# Fitting a minibinder to the helices and strands of a DUF3887 protein

A tryptophan, next to an arginine on a helix, marks the binding site on this target, a DUF3887 domain-containing protein from an unclassified Rhodanobacter.

Target sequence: MSSKLLDDLDHGQYAAAGADFDTKMKVLTPERLQSFWEKLPERWGALGARDNARLVQKDGNDIVVTPLHFGDKVANAVVVCTPAGQISGFHVFLQP

Starting minibinder, 85 residues: SSAATSTLIAILRVAIKTVSNQPNLEKYKKKLQKKLRKFLKKFKKKMSKKKKEKLEEVIAMINLAIDADDLRDVLKEALEILEED

Here is the predicted structure of the unmutated complex.
């Protein structure tokens, strides 16, 4: 689920973070995830609060959006979950 | 290879030069991913398993690109993969 993914990343558990990735997503190595996750506070500020996630359904998938606070900035962590319970998409972008 | 490979290379070279000028980065990322997926689907039997896996990783890394500089670096990796023989 999306909260487990974010918790694993927060705790430096990059291999565990990818455990629920679908076959195509599993091509992202723990090293790629680490490099990505560590870049966020470097660019946006120290990671702080996580707001309540919201669910959007699109094309048969659950899209879970979790606002993350990086200093004065807020970013949306977006996790796409398939009906089979796998993660098929993951990205983080600043709120407009 | 093929004419399709040359076309994709040209698209990526333009993308590298223009990514900083894109008003909606997230939409542009999806556009580039769609082009890469079409290429993979068309050439999946003509492409080595290793090359296919590298291009799939590029598609996933496009999602993770947080700004134009990140996306440009990912697109440069894609070019390197496509230009290998």
């Amino acid at each position: 689920m999306s909260s487990k993914l974010l918790d694993d990343l927060d705790h430096g558990q990059y291999a565990a973070a990818g455990a629920d990735f679908d076959t195509k997503m599993k091509v992202l190595t723990p090293e790629r995830l680490q490099s990505f996750w560590e870049k966020l506070p470097e660019r946006w500020g120290a990671l702080g609060a996580r707001d309540n996630a919201r669910l959007v359904q699109k094309d048969g998938n659950d899209i879970v959006v979790t606002p993350l606070h990086f200093g004065d900035k807020v970013a949306n962590a977006v996790v796409v979950c398939t009906p089979a319970g796998q993660i098929s998409g993951f990205h983080v972008f600043l709120q407009p | 290879s093929s004419a399709a490979t040359s076309t994709l290379i040209a698209i990526l070279r333009v993308a590298i030069k223009t990514v900083s000028n894109q008003p909606n980065l997230e939409k542009y990322k999806k556009k580039l991913q769609k082009k890469l997926r079409k290429f993979l689907k068309k050439f999946k039997k003509k492409m080595s398993k290793k090359k296919k896996e590298k291009l799939e990783e590029v598609i996933a890394m496009i999602n993770l690109a947080i700004d134009a500089d990140d996306l440009r670096d990912v697109l440069k990796e894609a070019l390197e993969i496509l230009e290998e023989d």

All structures and outcomes here were computed by evaluating predicted interfaces, and none was measured. At each step, a script mutated the incumbent, meaning the best binder so far.

Initially, the binder's third helix lay against target Val27, Leu28, Arg32, Phe36 and Phe90. The following loop reached target Arg43 and Trp44, while the second helix touched target Phe93.

## The loop facing target Trp44

Step 1 introduced Thr5Val + Asn63Leu + Ile66Phe, likely giving a far poorer binder than the starting design. Binder Ile66 had rested against target Lys39, Leu40, Arg43 and Trp44, Asn63 had grazed target Phe90 and His91, and Thr5 had no lasting contact. The variant could not be placed reliably. A phenyl ring may have crowded the loop's site, but its effect was not isolated.

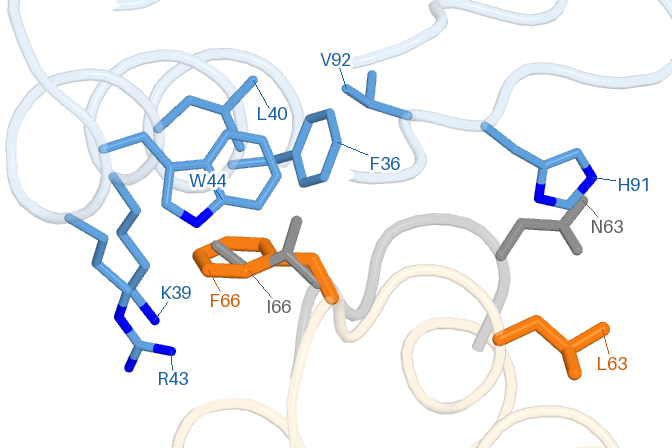
Ile66Phe and Asn63Leu near target Arg43, Trp44 and His91, with old side chains gray, new ones orange and target residues blue. Throughout, dashed lines are the polar contacts of just the one model drawn; the text goes by what most predictions agree on, which may be fewer bonds.

In step 2, the predicted change in binding for Arg37Gln + Lys51Ala + Met61Glu + Ile66Thr was an increase. Binder Thr66 gave up target Lys39 and Leu40, kept Trp44, met Phe36 and hydrogen-bonded to Arg43. On the third helix, Glu61 added a salt bridge with target Arg32 and contact with Leu28. Gln37, on the second helix, reached target Lys24, while position 51 stayed outside the interface.

The pose also shifted. Binder Lys29 engaged target His91 and Phe93, binder Ala60 met target Val27, and binder Glu57 and Glu77 lost their salt bridges to target Arg32. No single mutation could be credited, and all four were carried forward.

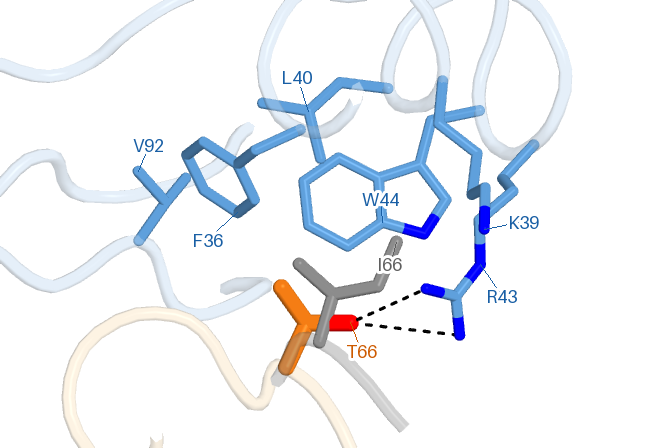
Ile66Thr among target Phe36, Lys39, Leu40, Arg43 and Trp44.

Compared with the incumbent, the step 3 binder carrying Lys17Glu + Val19Ile + Leu40Glu + Thr66Gly showed a large loss of predicted affinity. No dependable pose emerged. Of the replaced residues, only Thr66 had steadily touched the target, and glycine removed both its hydroxyl and its methyl group. The other mutations may have disturbed the binder's own helices.

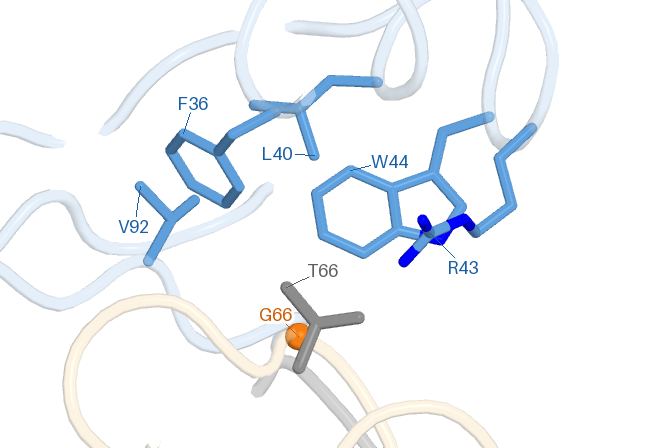
Thr66Gly beside target Phe36, Arg43 and Trp44.

## The third helix and target Arg32

Step 4 built Glu56Leu + Leu64Phe + Asp67Val from the incumbent, and it was modelled as much the weaker binder. Phe64 retained the leucine's contacts with target Leu28, Arg32, Phe36 and Phe90 and added Leu33. Val67 could not keep the aspartate's salt bridge to target Arg43, and position 56 still only brushed target Val27. The lost charge pair or the extra bulk could have been responsible.

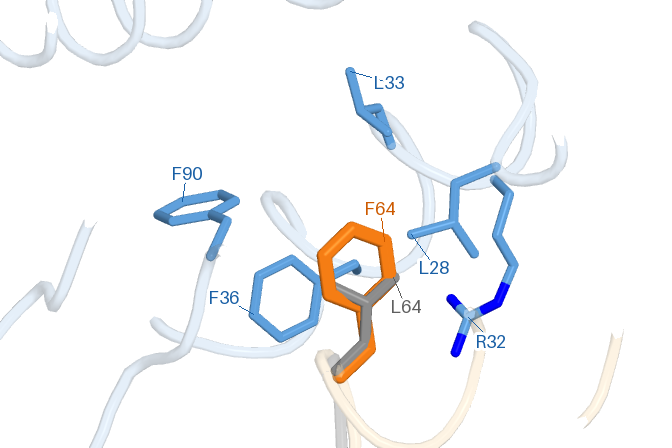
Leu64Phe among target Leu28, Arg32, Leu33, Phe36 and Phe90.

Step 5, Glu61Gly + Asn63Glu + Leu64Phe + Asp67Glu in the binder, greatly weakened computed binding. Binder Asn63 had lain against target Met25 and hydrogen-bonded with His91 and the Phe90 backbone. Glutamate lacks that amide's hydrogen-bond donor, and Gly61 could not pair with target Arg32. Positions 64 and 67 also grew larger, but the pose was too uncertain to show the consequences.

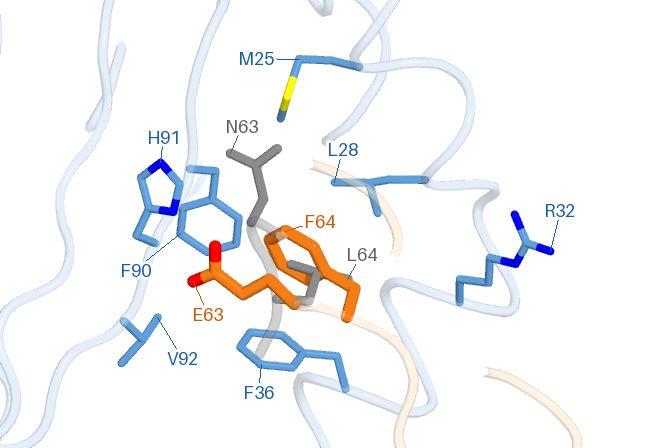
Leu64Phe and Asn63Glu near target Met25, Leu28, Phe90 and His91.

In step 6, Glu61Gln alone was predicted to weaken binding sharply. The glutamate had touched target Leu28 and formed a salt bridge with Arg32, whereas the variant found no convincing placement. Glutamine is nearly the same size but neutral, which suggested that the charge mattered here.

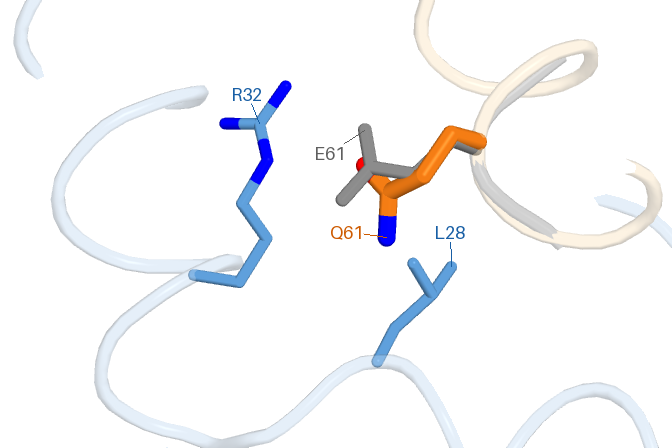
Glu61Gln, overlaid on the earlier pose, with target Leu28 and Arg32.

## The second helix and the target's strands

Step 7 introduced Glu26Met, likely making a far better binder than the incumbent. The glutamate had packed against target Phe93, and methionine covered both Phe93 and His91. A flexible, nonpolar side chain probably suited these rings better than a carboxylate, which is costly to remove from water. Met26 was carried forward.

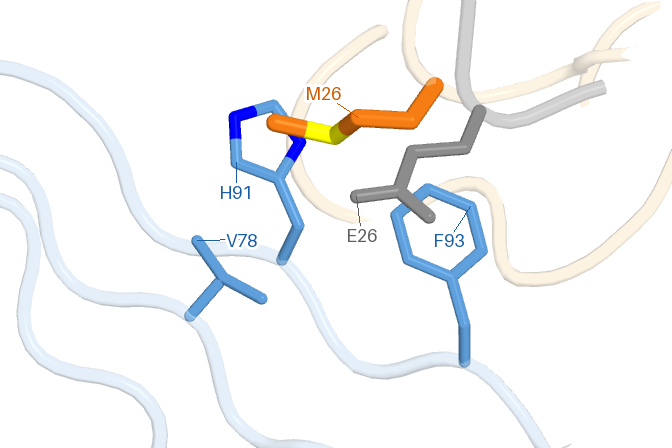
Glu26Met beside target Val78, His91 and Phe93.

For Lys29Arg + Lys30Gly + Glu56Asp + Glu57Gly in step 8, the computed change in binding was a large decrease. Binder Lys29 had hydrogen-bonded to target His91 and leaned on Phe93, while Glu57 had rested on target Val27. Lys30 and Glu56 had only skimmed target Ile63 and Val27, respectively. The new pose was unresolved, though glycines in two helices may have loosened the fold.

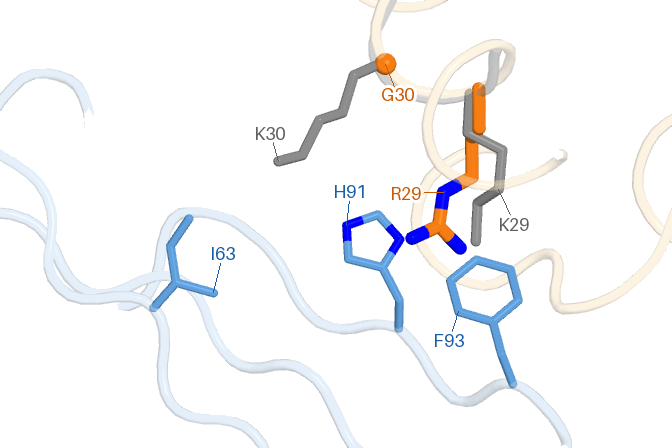
Lys29Arg and Lys30Gly, overlaid on the earlier pose, near target Ile63, His91 and Phe93.

## The hydrophobic centre and its charged rim

Against the incumbent, the step 9 binder with Gln37Asn + Glu61Thr + Asp70Asn showed a steep loss of predicted affinity. It lacked two carboxylates, those of Glu61 and Asp70, which had paired with target Arg32 and Arg43, respectively. The side chain facing target Lys24 was also shorter. No reliable pose remained, as when Glu61 alone was neutralized.

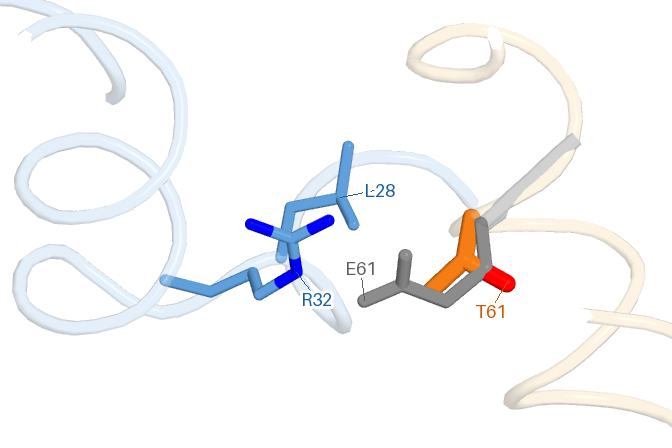
Glu61Thr, overlaid on the earlier pose, with target Leu28 and Arg32.

The step 10 variant, Leu25Phe + Glu57Leu + Ala65Gly + Asp67Met, was expected to be much the weaker binder. Binder Leu25 and, faintly, Ala65 had touched target Phe93, and Glu57 had met target Val27. Losing the bridge from Asp67 to target Arg43 and making the loop more flexible were plausible costs, but the new contacts could not be established.

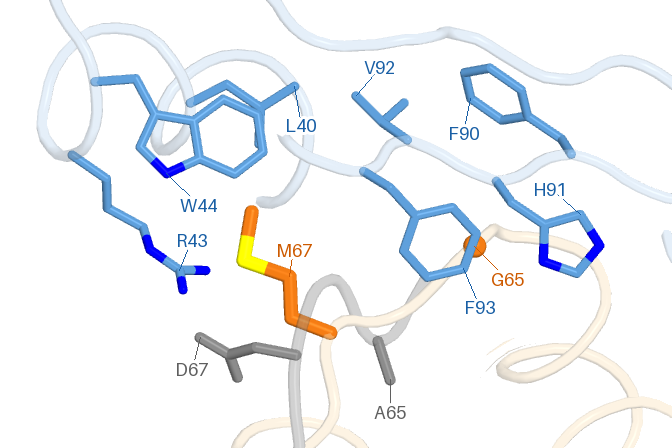
Asp67Met and Ala65Gly, overlaid on the earlier pose, near target Arg43, Trp44 and Phe93.

Step 11, Met26Arg + Ala60Leu + Asn63Ile + Leu64Tyr, severely weakened modelled binding. It put a charge back beside target Phe93 and removed the amide bonded to the target's Phe90 backbone. It also enlarged two binder residues already seated against target Leu28. Any of these might explain why the complex had no well-defined arrangement.

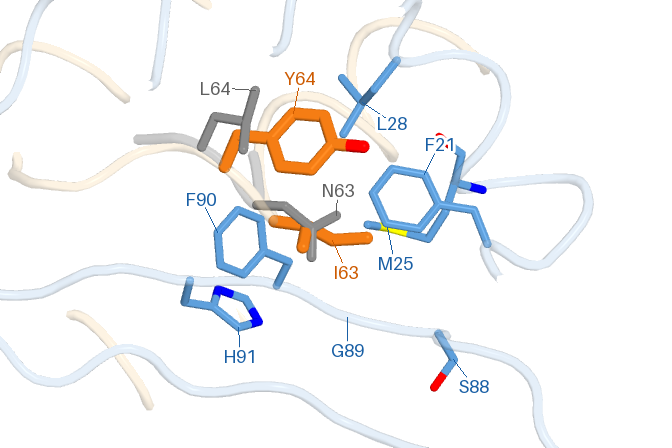
Leu64Tyr and Asn63Ile, overlaid on the earlier pose, near target Met25, Leu28, Phe90 and His91.

## Target Phe36, Arg43 and the periphery

In step 12, Lys29Pro + Gln33Ala + Thr66Asn was predicted to weaken binding greatly. Proline removed the lysine that had engaged target His91 and Phe93, and may have distorted the second helix. Binder Gln33 had only grazed target His91, whereas Thr66 had contacted target Phe36, Arg43 and Trp44. The variant gave no trustworthy pose for comparison.

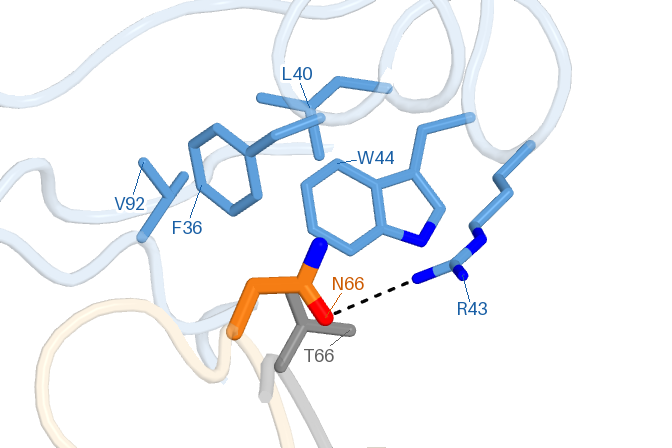
Thr66Asn near target Phe36, Arg43 and Trp44.

Step 13 made Glu61Met + Asn63Ser + Thr66Ile + Glu84Asp, likely a far poorer binder than the incumbent. Met61 and Ile66 resumed their starting contacts, forfeiting the salt bridge to target Arg32 and the hydrogen bond to Arg43. Ser63 scarcely reached target Phe90 and His91, and position 84 remained uninvolved.

Elsewhere, binder Leu25 lost target Phe93, and binder Met26 and Lys29 lost their interactions with target His91. Binder Glu57 regained its bridge to target Arg32, but binder Lys54 brought a like charge near that arginine. The changes thus appeared to spread across the interface.

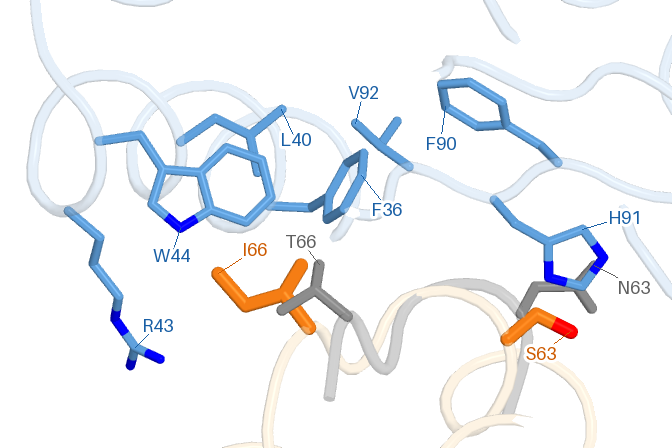
Thr66Ile and Asn63Ser near target Arg43, Trp44, Phe90 and His91.

For Val19Ala + Gln37Arg + Thr66Val + Val74Thr in step 14, the predicted change in binding was a decrease. Val66, shaped much like threonine, still packed against target Phe36 and Trp44 but lost the hydrogen bond to Arg43. Binder Arg37 placed a positive charge near target Lys24. Either could have hurt, while positions 19 and 74 made no persistent target contact.

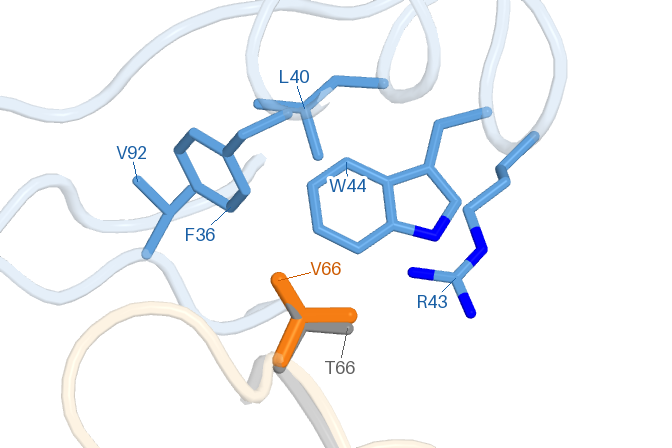
Thr66Val beside target Phe36, Arg43 and Trp44.

Relative to the incumbent, the step 15 binder carrying only Thr66Asn showed a loss of computed affinity. Asparagine kept the hydrogen bond to target Arg43 and the contact with Trp44, and added a hydrogen bond to the target's Val92 backbone. However, it lost target Phe36, suggesting that the extra polar contact did not repay the missing packing. The loss was smaller than in step 12, implicating the accompanying mutations there.

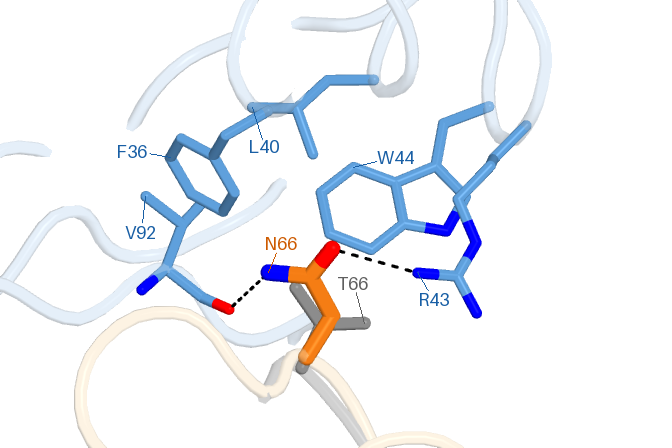
Thr66Asn with target Phe36, Arg43, Trp44 and Val92.

Step 16 built Lys30Glu + Glu53Lys + Glu84Ala from the incumbent, and it was modelled as the stronger binder. Position 30, on the second helix, exchanged a glancing contact with target Ile63 for one with target Lys58. Positions 53 and 84 stayed clear of the target. Attraction between opposite charges may have helped, but the contacts did not clearly explain the gain. All three mutations were kept.

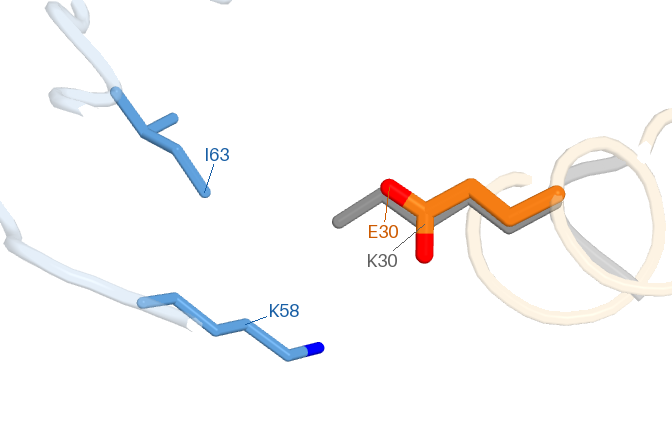
Lys30Glu near target Lys58 and Ile63.

## The whole interface

The best design combined steps 2, 7 and 16: Glu26Met + Lys30Glu + Arg37Gln + Lys51Ala + Glu53Lys + Met61Glu + Ile66Thr + Glu84Ala. It had a confidently modelled interface and was predicted to bind far better than the start.

Final sequence: SSAATSTLIAILRVAIKTVSNQPNLMKYKEKLQKKLQKFLKKFKKKMSKKAKKKLEEVIAEINLATDADDLRDVLKEALEILEAD

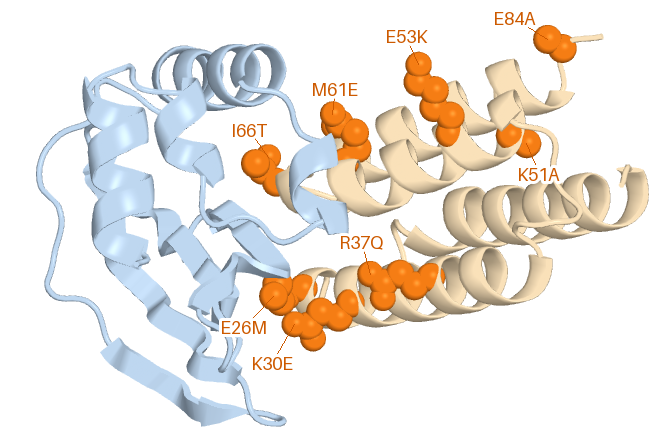
The final complex, with the target pale blue, the binder pale orange and side chains differing from the start as orange spheres.

The predictions favored a binder with a nonpolar side chain at position 26, methionine, against target His91 and Phe93, and a carboxylate at 61 facing target Arg32. At 66 they favored threonine, which could both pack against target Phe36 and Trp44 and hydrogen-bond to Arg43. Single mutations supported each of these preferences.

Less directly, they favored keeping binder Asn63 for hydrogen bonds to the target's strand, Ala60 and Leu64 in the hydrophobic centre, Leu25 and Lys29 against target Phe93, and Asp67 and Asp70 beside target Arg43. Designs fared worse when they neutralized the salt-bridging acids, placed an aromatic ring at 64, or put glycine or proline into the contacting helices, although most of those mutations were tested only in combination.